# Design review: a minibinder for nucleoid-associated protein A9A59_1986

## The starting design and its pose

The target was the bacterial nucleoid-associated protein A9A59_1986, and the binder was a 66-residue miniprotein. All structures and binding outcomes described here were computed, and none came from an experiment.

Target sequence: MAKGSGNNRYLRRAGGGLPGRSSMGGGNALAQAQELLAKAQAELAAATVEGTAGGGAVRVTMSGEQKILGIRLEPEVVDPDDVEMLQDLIMAAIADATQKAAELQQKSFGAITGGLGLPGLGLG

Starting binder sequence: SSEEAMESLFLLFRKAVEQGAEFILTEETFERLAEILEEYEEINDDDEARDIVEEVREKMESFKNN

This is the structural model for those sequences.
């Protein structure tokens, strides 16, 4: 029998003995992690970033989940005689927005791992 | 090539519109894009090209005054 059968404060746990390293119950830690990940996902879906190219003449707005939400084009980059440049600029703005969305995702996951005391993401 | 770039550009626009993306275009920007659409349509006289051009033109025109 675990020593803390009457004195342990794991009210949501049945049973007098909590197995081993149970300062954070495994089921509760997993549930907390799942809830935080769901919240981070919702925040990322609601967040926006902006990628740019051509000195700002092309602007791509993207969600934190990397969904393209908007494209703004200034006339000086829309040249019928050089559509390859326009394509390149749009792709560059998308790449810039994608990188910013990835950085936002990294911050959200970093906050979760830091808040839970889980250095495991640092393990690789 | 210019034709490949036009196709890639308008397929990208079509995909973005299908996802609900908005385009922010001045009247001048729209006119220049329309010229490119017309050139692409002339080069690619088939049903798929025509469908891409029609869909993209309609959506871009709806956004040009936003």
């Amino acid at each position: 029998m675990a020593k803390g059968s009457g004195n342990n404060r794991y009210l949501r746990r049945a049973g007098g003995g909590l197995p081993g390293r149970s300062s954070m119950g495994g089921g509760n830690a997993l549930a907390q992690a799942q809830e935080l990940l769901a919240k981070a996902q919702a925040e990322l879906a609601a967040a926006t970033v902006e990628g740019t190219a051509g000195g700002g003449a092309v602007r791509v707005t993207m969600s934190g989940e990397q969904k393209i939400l908007g494209i703004r084009l200034e006339p000086e980059v829309v040249d019928p005689d050089d559509v390859e440049m326009l394509q390149d600029l749009i792709m560059a703005a998308i790449a810039d927005a994608t990188q910013k969305a990835a950085e936002l995702q990294q911050k959200s996951f970093g906050a979760i791992t830091g808040g839970l005391g889980l250095p495991g993401l640092g393990l690789g | 090539s210019s034709e490949e770039a036009m196709e890639s550009l308008f397929l990208l626009f079509r995909k973005a519109v299908e996802q609900g993306a908005e385009f922010i275009l001045t009247e001048e920007t729209f006119e220049r894009l329309a010229e490119i659409l017309e050139e692409y349509e002339e080069i690619n006289d088939d049903d798929e090209a025509r469908d891409i051009v029609e869909e993209v033109r309609e959506k871009m025109e709806s956004f040009k005054n936003n």

The binder met the target in three places. Its first helix lay along a target helix, with Ala5, Met6, Leu9, Leu12 and Phe13 against a largely hydrophobic face running from target Val83 to Ile94. Its short strand paired with a target strand, Glu22 and Ile24 making backbone hydrogen bonds to target Leu69, Ile71 and Leu73. Its second helix covered target Pro75, Val78 and Pro80, where binder Arg32 also hydrogen-bonded to the target backbone.

A script chose the substitutions, and each candidate was built on the best design so far and compared with it. All substitutions were in the binder. In the text, residues numbered 67 or higher belong to the target.

## Helix 1 and the strand pairing

The first candidate, Met6Leu/Phe13Leu, was predicted to bind better than the starting design. Leu6 kept methionine's contact with target Val83, while Leu13 gave up the contact that the phenyl ring had made with target Ile90. Nearby, binder Ser8 gained contact with Gln87, Gln19 reached Ile68, and Leu12 traded Ile94 for Met91, although Arg32 lost some packing against Pro75. Helix 1 may have settled differently with a smaller side chain at 13, but neither substitution was tested alone. Both were carried forward.

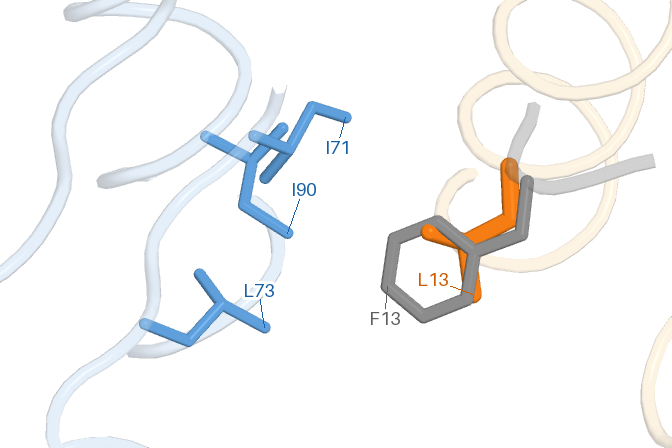
Phe13Leu near target Ile71, Leu73 and Ile90, with the old side chain in gray, the new one in orange and the target's residues in blue. Each close-up shows one of several predicted models, with close polar atoms joined by dashes; a bond that most other predictions lack is treated as absent in the text.

Leu12Ile/Tyr40Ile scored about level with the best design so far. Ile12 lay against target Ile90 and Met91 just as leucine had, in keeping with an exchange between hydrophobic side chains of equal size. Position 40 had no lasting contact with the target as either residue. Binder Ser8 gained a hydrogen bond to Gln87, and Gln19 lost its packing against Ile68. The pair was not kept.

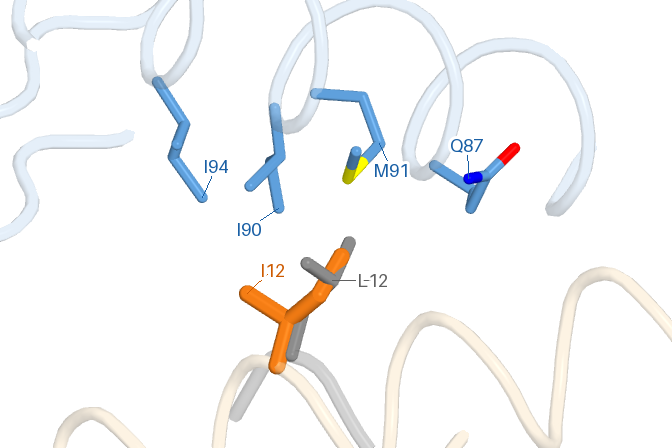
Leu12Ile beside target Gln87, Ile90, Met91 and Ile94.

With Leu12Ile/Ile24His, predicted binding improved. Ile12 again touched target Ile90 and Met91, with the same changes at Ser8 and Gln19. His24 preserved the backbone hydrogen bonds to target Ile71 and Leu73 and rested against Arg72, as isoleucine had. A polar ring may be a reasonable neighbor for arginine, but the contacts did not explain why this candidate fared better than the previous one. It became the best design so far, carrying both substitutions forward.

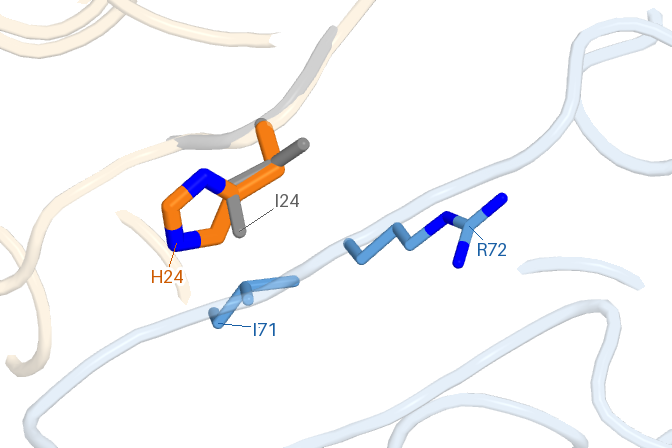
Ile24His next to target Ile71 and Arg72.

## The strand and the start of helix 2

Thr29Ala/Glu38Asp left predicted binding essentially unchanged and was not adopted. Binder Thr29 had touched target Leu73, Pro75 and Val78, whereas the smaller alanine reached only Pro75. Binder Arg32 picked up contact with Pro80, and position 38 stayed clear of the target. Threonine's extra packing appeared to be dispensable here.

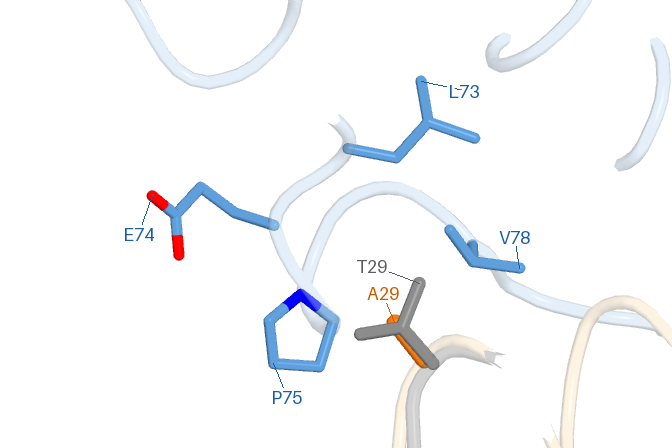
Thr29Ala among target Leu73, Glu74, Pro75 and Val78.

Glu22Ser/Leu25Val scored below the best design so far and was set aside. Ser22 retained the hydrogen bonds to target Leu69 and Ile71, which were made by the backbone. Val25 still touched target Leu73, and the only loss was the hydrogen bond from binder Ser8 to Gln87. Shorter side chains may have covered the target strand less well, though the contacts gave little evidence of it.

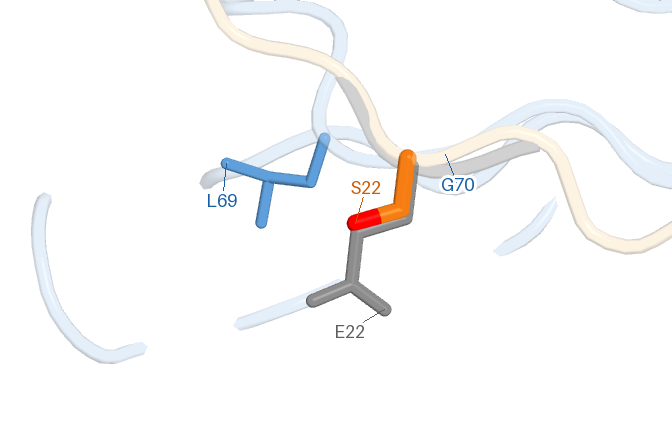
Glu22Ser alongside target Leu69 and Gly70.

Ala21Lys/Thr29Gln was predicted to bind far worse, and the model could not place it reliably on the target. Binder Ala21 had sat against target Ile68 and Leu69, and Thr29 against Leu73, Pro75 and Val78. Both substitutions put longer, polar side chains into close hydrophobic surroundings, so crowding at either site was plausible. Neither was kept.

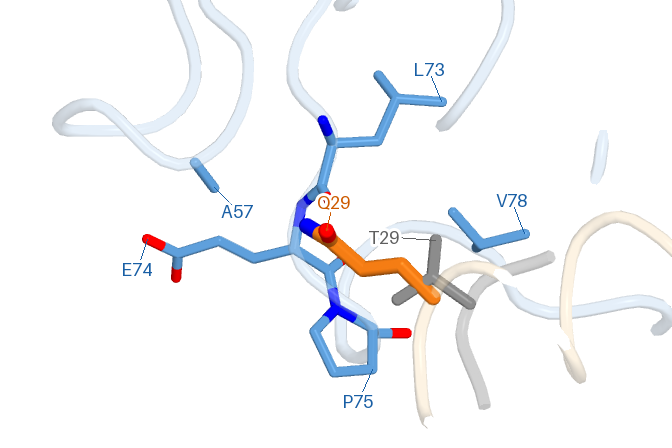
Thr29Gln, laid onto the earlier design's pose, with target Leu73, Glu74, Pro75 and Val78.

His24Ile/Thr29Ala scored about the same as the best design so far, which stayed in place. Restoring isoleucine at 24 preserved the strand pairing and the contact with target Arg72, while Ala29 again touched only Pro75. Since both candidates with Ala29 came out level, one with histidine at 24 and one with isoleucine, histidine could not be given clear credit for the earlier gain.

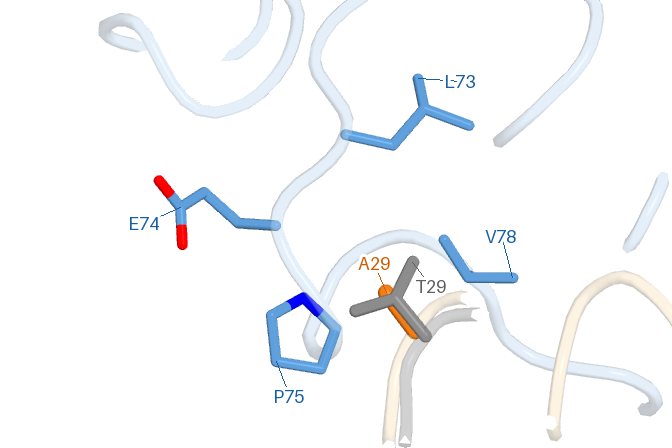
Thr29Ala facing target Leu73, Glu74, Pro75 and Val78.

## The helical faces and the hydrophobic surface

Leu6Phe/Ala16Asp scored far below the best design so far and was dropped. Phe6 still met target Val83. Binder Ala16 had only grazed target Ile68 and Ile71, but aspartate pressed against Ile71, placing a charge on a hydrophobic side chain. Helix 1 lost the contacts of Ser8 with Gln87 through its hydrogen bond, Ile12 with Ile90, and Gln19 with Lys67. In helix 2, Thr29 gained a hydrogen bond to the Leu73 backbone and Leu33 reached Val78. Either the carboxylate or the bulky ring could have unsettled helix 1.

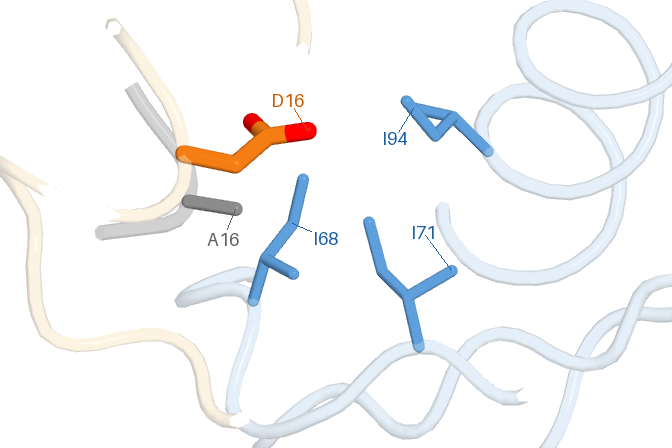
Ala16Asp near target Ile68, Ile71 and Ile94.

Predicted binding also fell sharply with Leu6Gly/Arg32His, which was discarded. Gly6 hardly reached target Val83, and glycine also tends to destabilize a helix. His32 touched target Pro80 but lost arginine's packing and backbone hydrogen bonds at Pro75 and Val78. The hydrogen bonds from binder Ser1 to Glu84 and Ser8 to Gln87 disappeared, as did the contact of Leu25 with Leu73. With both helices affected, this candidate alone could not show which substitution cost more.

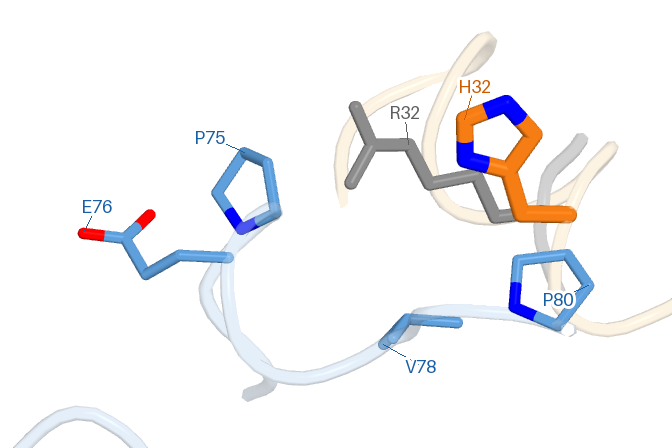
Arg32His beside target Pro75, Glu76, Val78 and Pro80.

Ile12Gly/Ile36Asn was predicted to bind much worse, with no dependable binding arrangement, and was not kept. Binder Ile12 had covered target Ile90 and Met91, and Ile36 had covered Pro80 and Val83. Removing one side chain and making the other polar probably deprived both helices of hydrophobic contact at once.

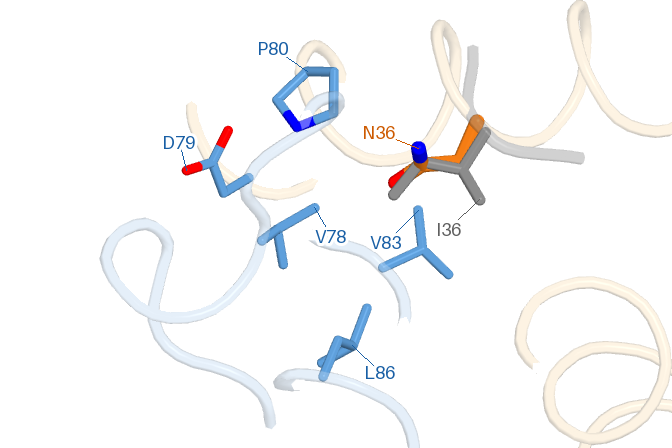
Ile36Asn with target Val78, Asp79, Pro80, Val83 and Leu86.

Ile12Lys/Thr29Leu likewise scored far lower, and its position on the target was uncertain. Lysine would have brought a charge to target Ile90 and Met91. Leucine was chemically suited to target Leu73, Pro75 and Val78, but may have been too large for the space. That would agree with the results for alanine and glutamine at 29, although Lys12 alone might have accounted for the loss. The best design so far stood.

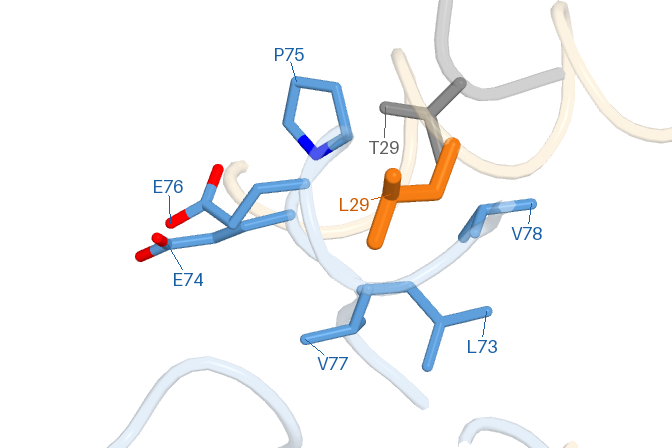
Thr29Leu, overlaid on the earlier design's pose, with target Leu73, Pro75, Val77 and Val78.

For Leu9His/Leu25Tyr, the prediction was much worse binding. Both new side chains reached further across the target: His9 touched Ile90 as well as Leu86, and Tyr25 touched Ile71 and Arg72 as well as Leu73. However, binder Ile12 lost Ile90 and Met91, and Thr29 lost Val78 while gaining a hydrogen bond to the Leu73 backbone. The partly polar rings may have propped the surfaces apart, making new contacts at the expense of their neighbors. The pair was rejected.

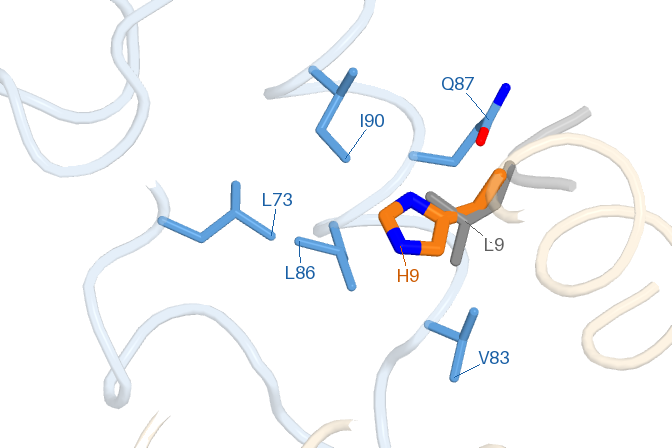
Leu9His among target Leu73, Val83, Leu86, Gln87 and Ile90.

## The strand edge, the binder's N-terminus and the Pro75 region

Glu22Gln/Glu39Gln made no appreciable difference to predicted binding and was not carried forward. Gln22 kept the backbone pairing with target Leu69 and Ile71. Binder Glu39 had only brushed target Pro80, whereas glutamine, whose amide can donate a hydrogen bond, formed one to its backbone. Arg32 also gained contact with Pro80. These additions brought no net gain, and neither negative charge appeared essential.

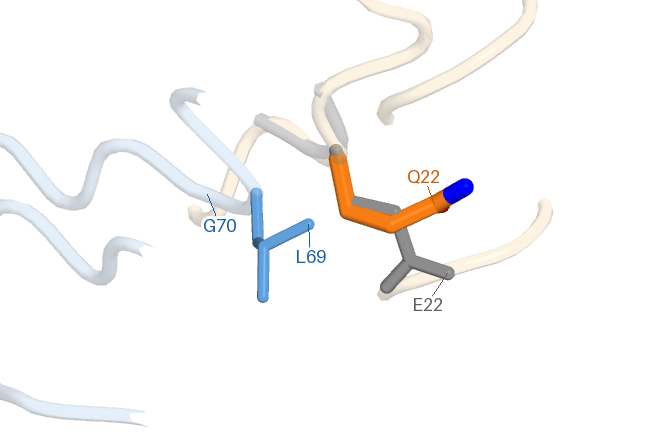
Glu22Gln alongside target Leu69 and Gly70.

Ala5Leu/Glu22Asp was predicted to bind worse, so it too was left behind. Binder Ala5 had fitted against target Val83 and Glu84, while the larger leucine touched Glu84 and Gln87. The backbone hydrogen bonds from binder Ser1 and Ser2 to Glu84 were lost, along with the Ser8 hydrogen bond to Gln87, suggesting that the tip of helix 1 had shifted. Asp22 kept the strand pairing. Still, both candidates that shortened position 22 had scored lower while glutamine had held level, so side-chain length there may also have mattered.

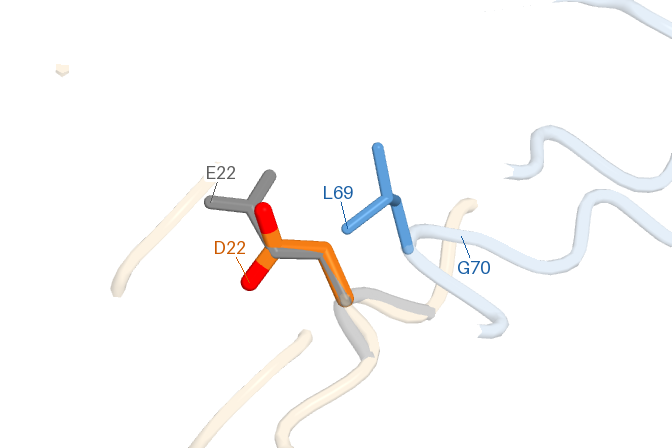
Glu22Asp next to target Leu69 and Gly70.

Glu28Met/Arg32His scored on a par with the best design so far and did not replace it. Met28 made only slight contact with target Pro75, where glutamate had rested. His32 gave up Pro75, but hydrogen-bonded to the Val78 backbone and lay against Pro80. Histidine could therefore stand in for arginine in this setting, which made Gly6 the likelier cause of the large loss with Leu6Gly/Arg32His.

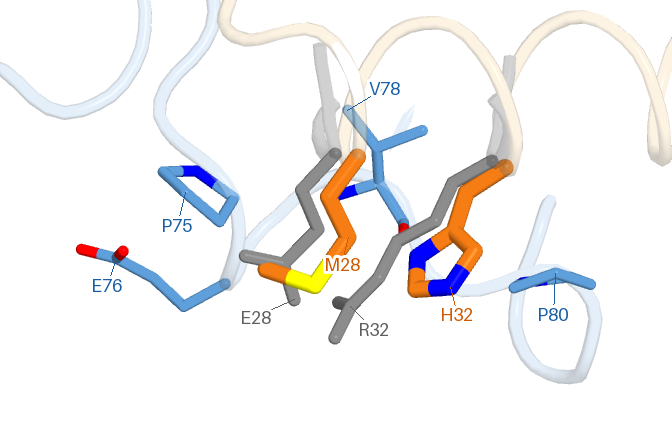
Arg32His and Glu28Met around target Pro75, Glu76, Val78 and Pro80.

Phe23Tyr/Arg32Phe scored far below the best design so far, yielded no trustworthy model of the complex and was dropped. Binder Phe23 had lain against target Ile71, where tyrosine would add a hydroxyl to a hydrophobic contact. At 32, phenylalanine could not donate the hydrogen bond to the target backbone that arginine or histidine could. Either change might have been responsible.

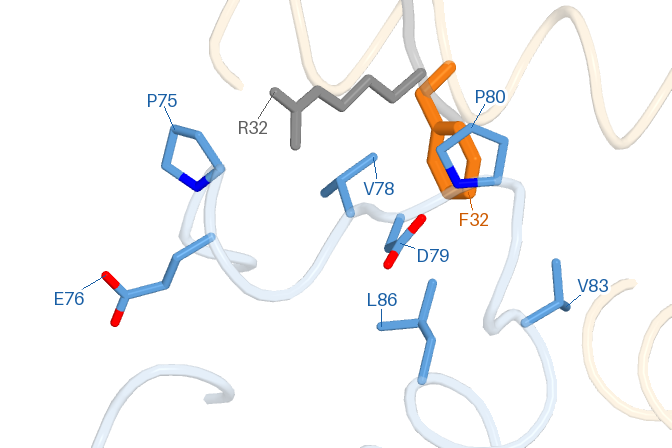
Arg32Phe with target Pro75, Glu76, Val78, Asp79 and Pro80.

With Phe23Ile/Glu28Gly, predicted binding was again much worse. Ile23 scarcely reached target Ile71, and Gly28 lost Pro75. Binder Arg32 lost its hydrogen bond to Val78, Ser8 its hydrogen bond to Gln87, and Ile12 its contact with Ile90, although Leu9 gained Val83 and Gln87. The phenyl ring may have filled space that isoleucine could not, and glycine may have loosened helix 2. Neither substitution was retained.

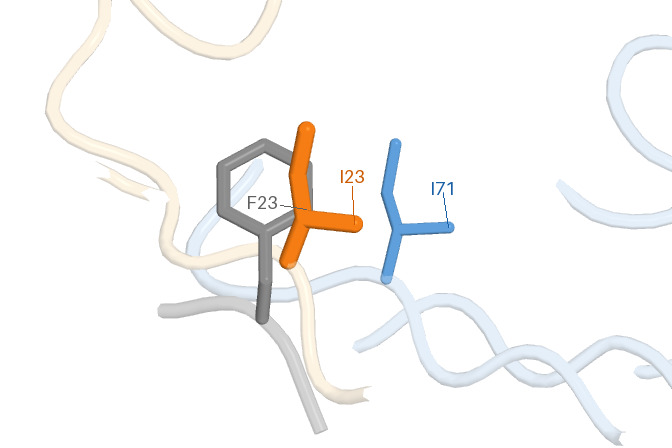
Phe23Ile facing target Ile71.

Ala5Val/Leu6Ile scored lower than the best design so far and was not taken up. Val5 added target Gln87 to its contacts with Val83 and Glu84, and Ile6 kept Val83. Yet binder Ser1 and Ser2 lost their hydrogen bonds to Glu84, as they had with Leu5, and Glu28 lost Pro75. Extra bulk at 5 may have displaced the helix tip, and both new residues are branched next to the backbone, which helices accommodate less readily.

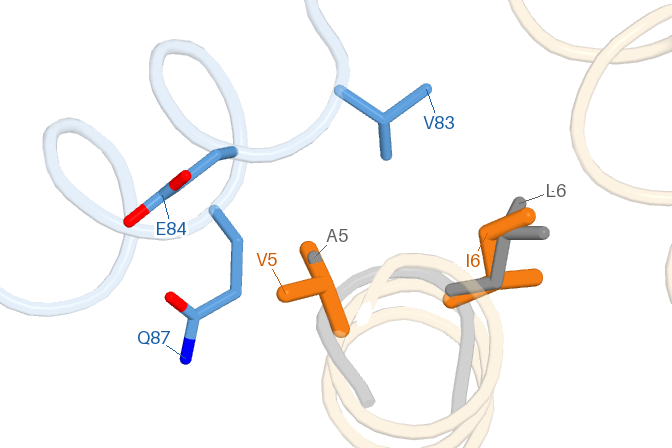
Ala5Val and Leu6Ile against target Val83, Glu84 and Gln87.

Ala21Pro/Glu35Trp was predicted to bind far worse, with no reliable placement on the target, and was discarded. Binder Ala21 had touched target Ile68 and Leu69 just ahead of the paired strand, where proline could have distorted the backbone. Tryptophan would have added a large ring where Glu35 met target Pro80. Their effects could not be separated.

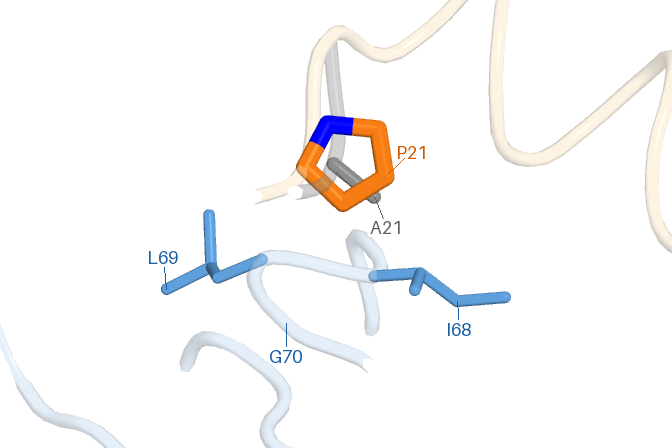
Ala21Pro beside target Ile68, Leu69 and Gly70.

## The resulting design

The best design overall was Met6Leu/Leu12Ile/Phe13Leu/Ile24His. It was predicted to bind better than the starting design, and its interface was modelled with confidence.

Final binder sequence: SSEEALESLFLILRKAVEQGAEFHLTEETFERLAEILEEYEEINDDDEARDIVEEVREKMESFKNN

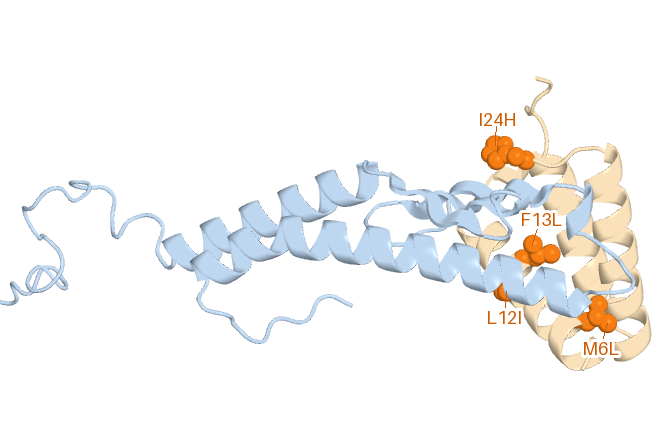
The whole final complex, with the target in pale blue, the binder in pale orange and the side chains that differ from the start as orange spheres.

## What the target wants from a binder

Because substitutions came in pairs, preferences at single positions remain inferences. Along the target helix, the predictions favored medium-sized aliphatic side chains: binder Leu6 on Val83, Leu9 on Leu86, and leucine or isoleucine at 12 on Ile90 and Met91, with leucine at 13 nearby. Alanine at 5 went with intact hydrogen bonds from the binder's N-terminus to target Glu84.

At the target strand, they favored backbone pairing through binder positions 22 and 24, with Ala21 against Ile68 and Leu69, Phe23 against Ile71, and Leu25 against Leu73. Glutamate or glutamine served at 22, and histidine or isoleucine at 24.

Over target Pro75, Val78 and Pro80, they favored a small residue at binder position 29, a hydrogen-bond donor such as arginine or histidine at 32, and a hydrophobic side chain such as isoleucine at 36. Positions 38 to 40 tolerated the changes tried.

The predictions argued against glycine at helical contact positions, charged or polar groups on the hydrophobic surface, proline just before the strand, and extra bulk at 5, 21, 25 or 29. A larger side chain that touched more of the target often came with lost contacts elsewhere, and the favored designs kept both helices and the strand seated together.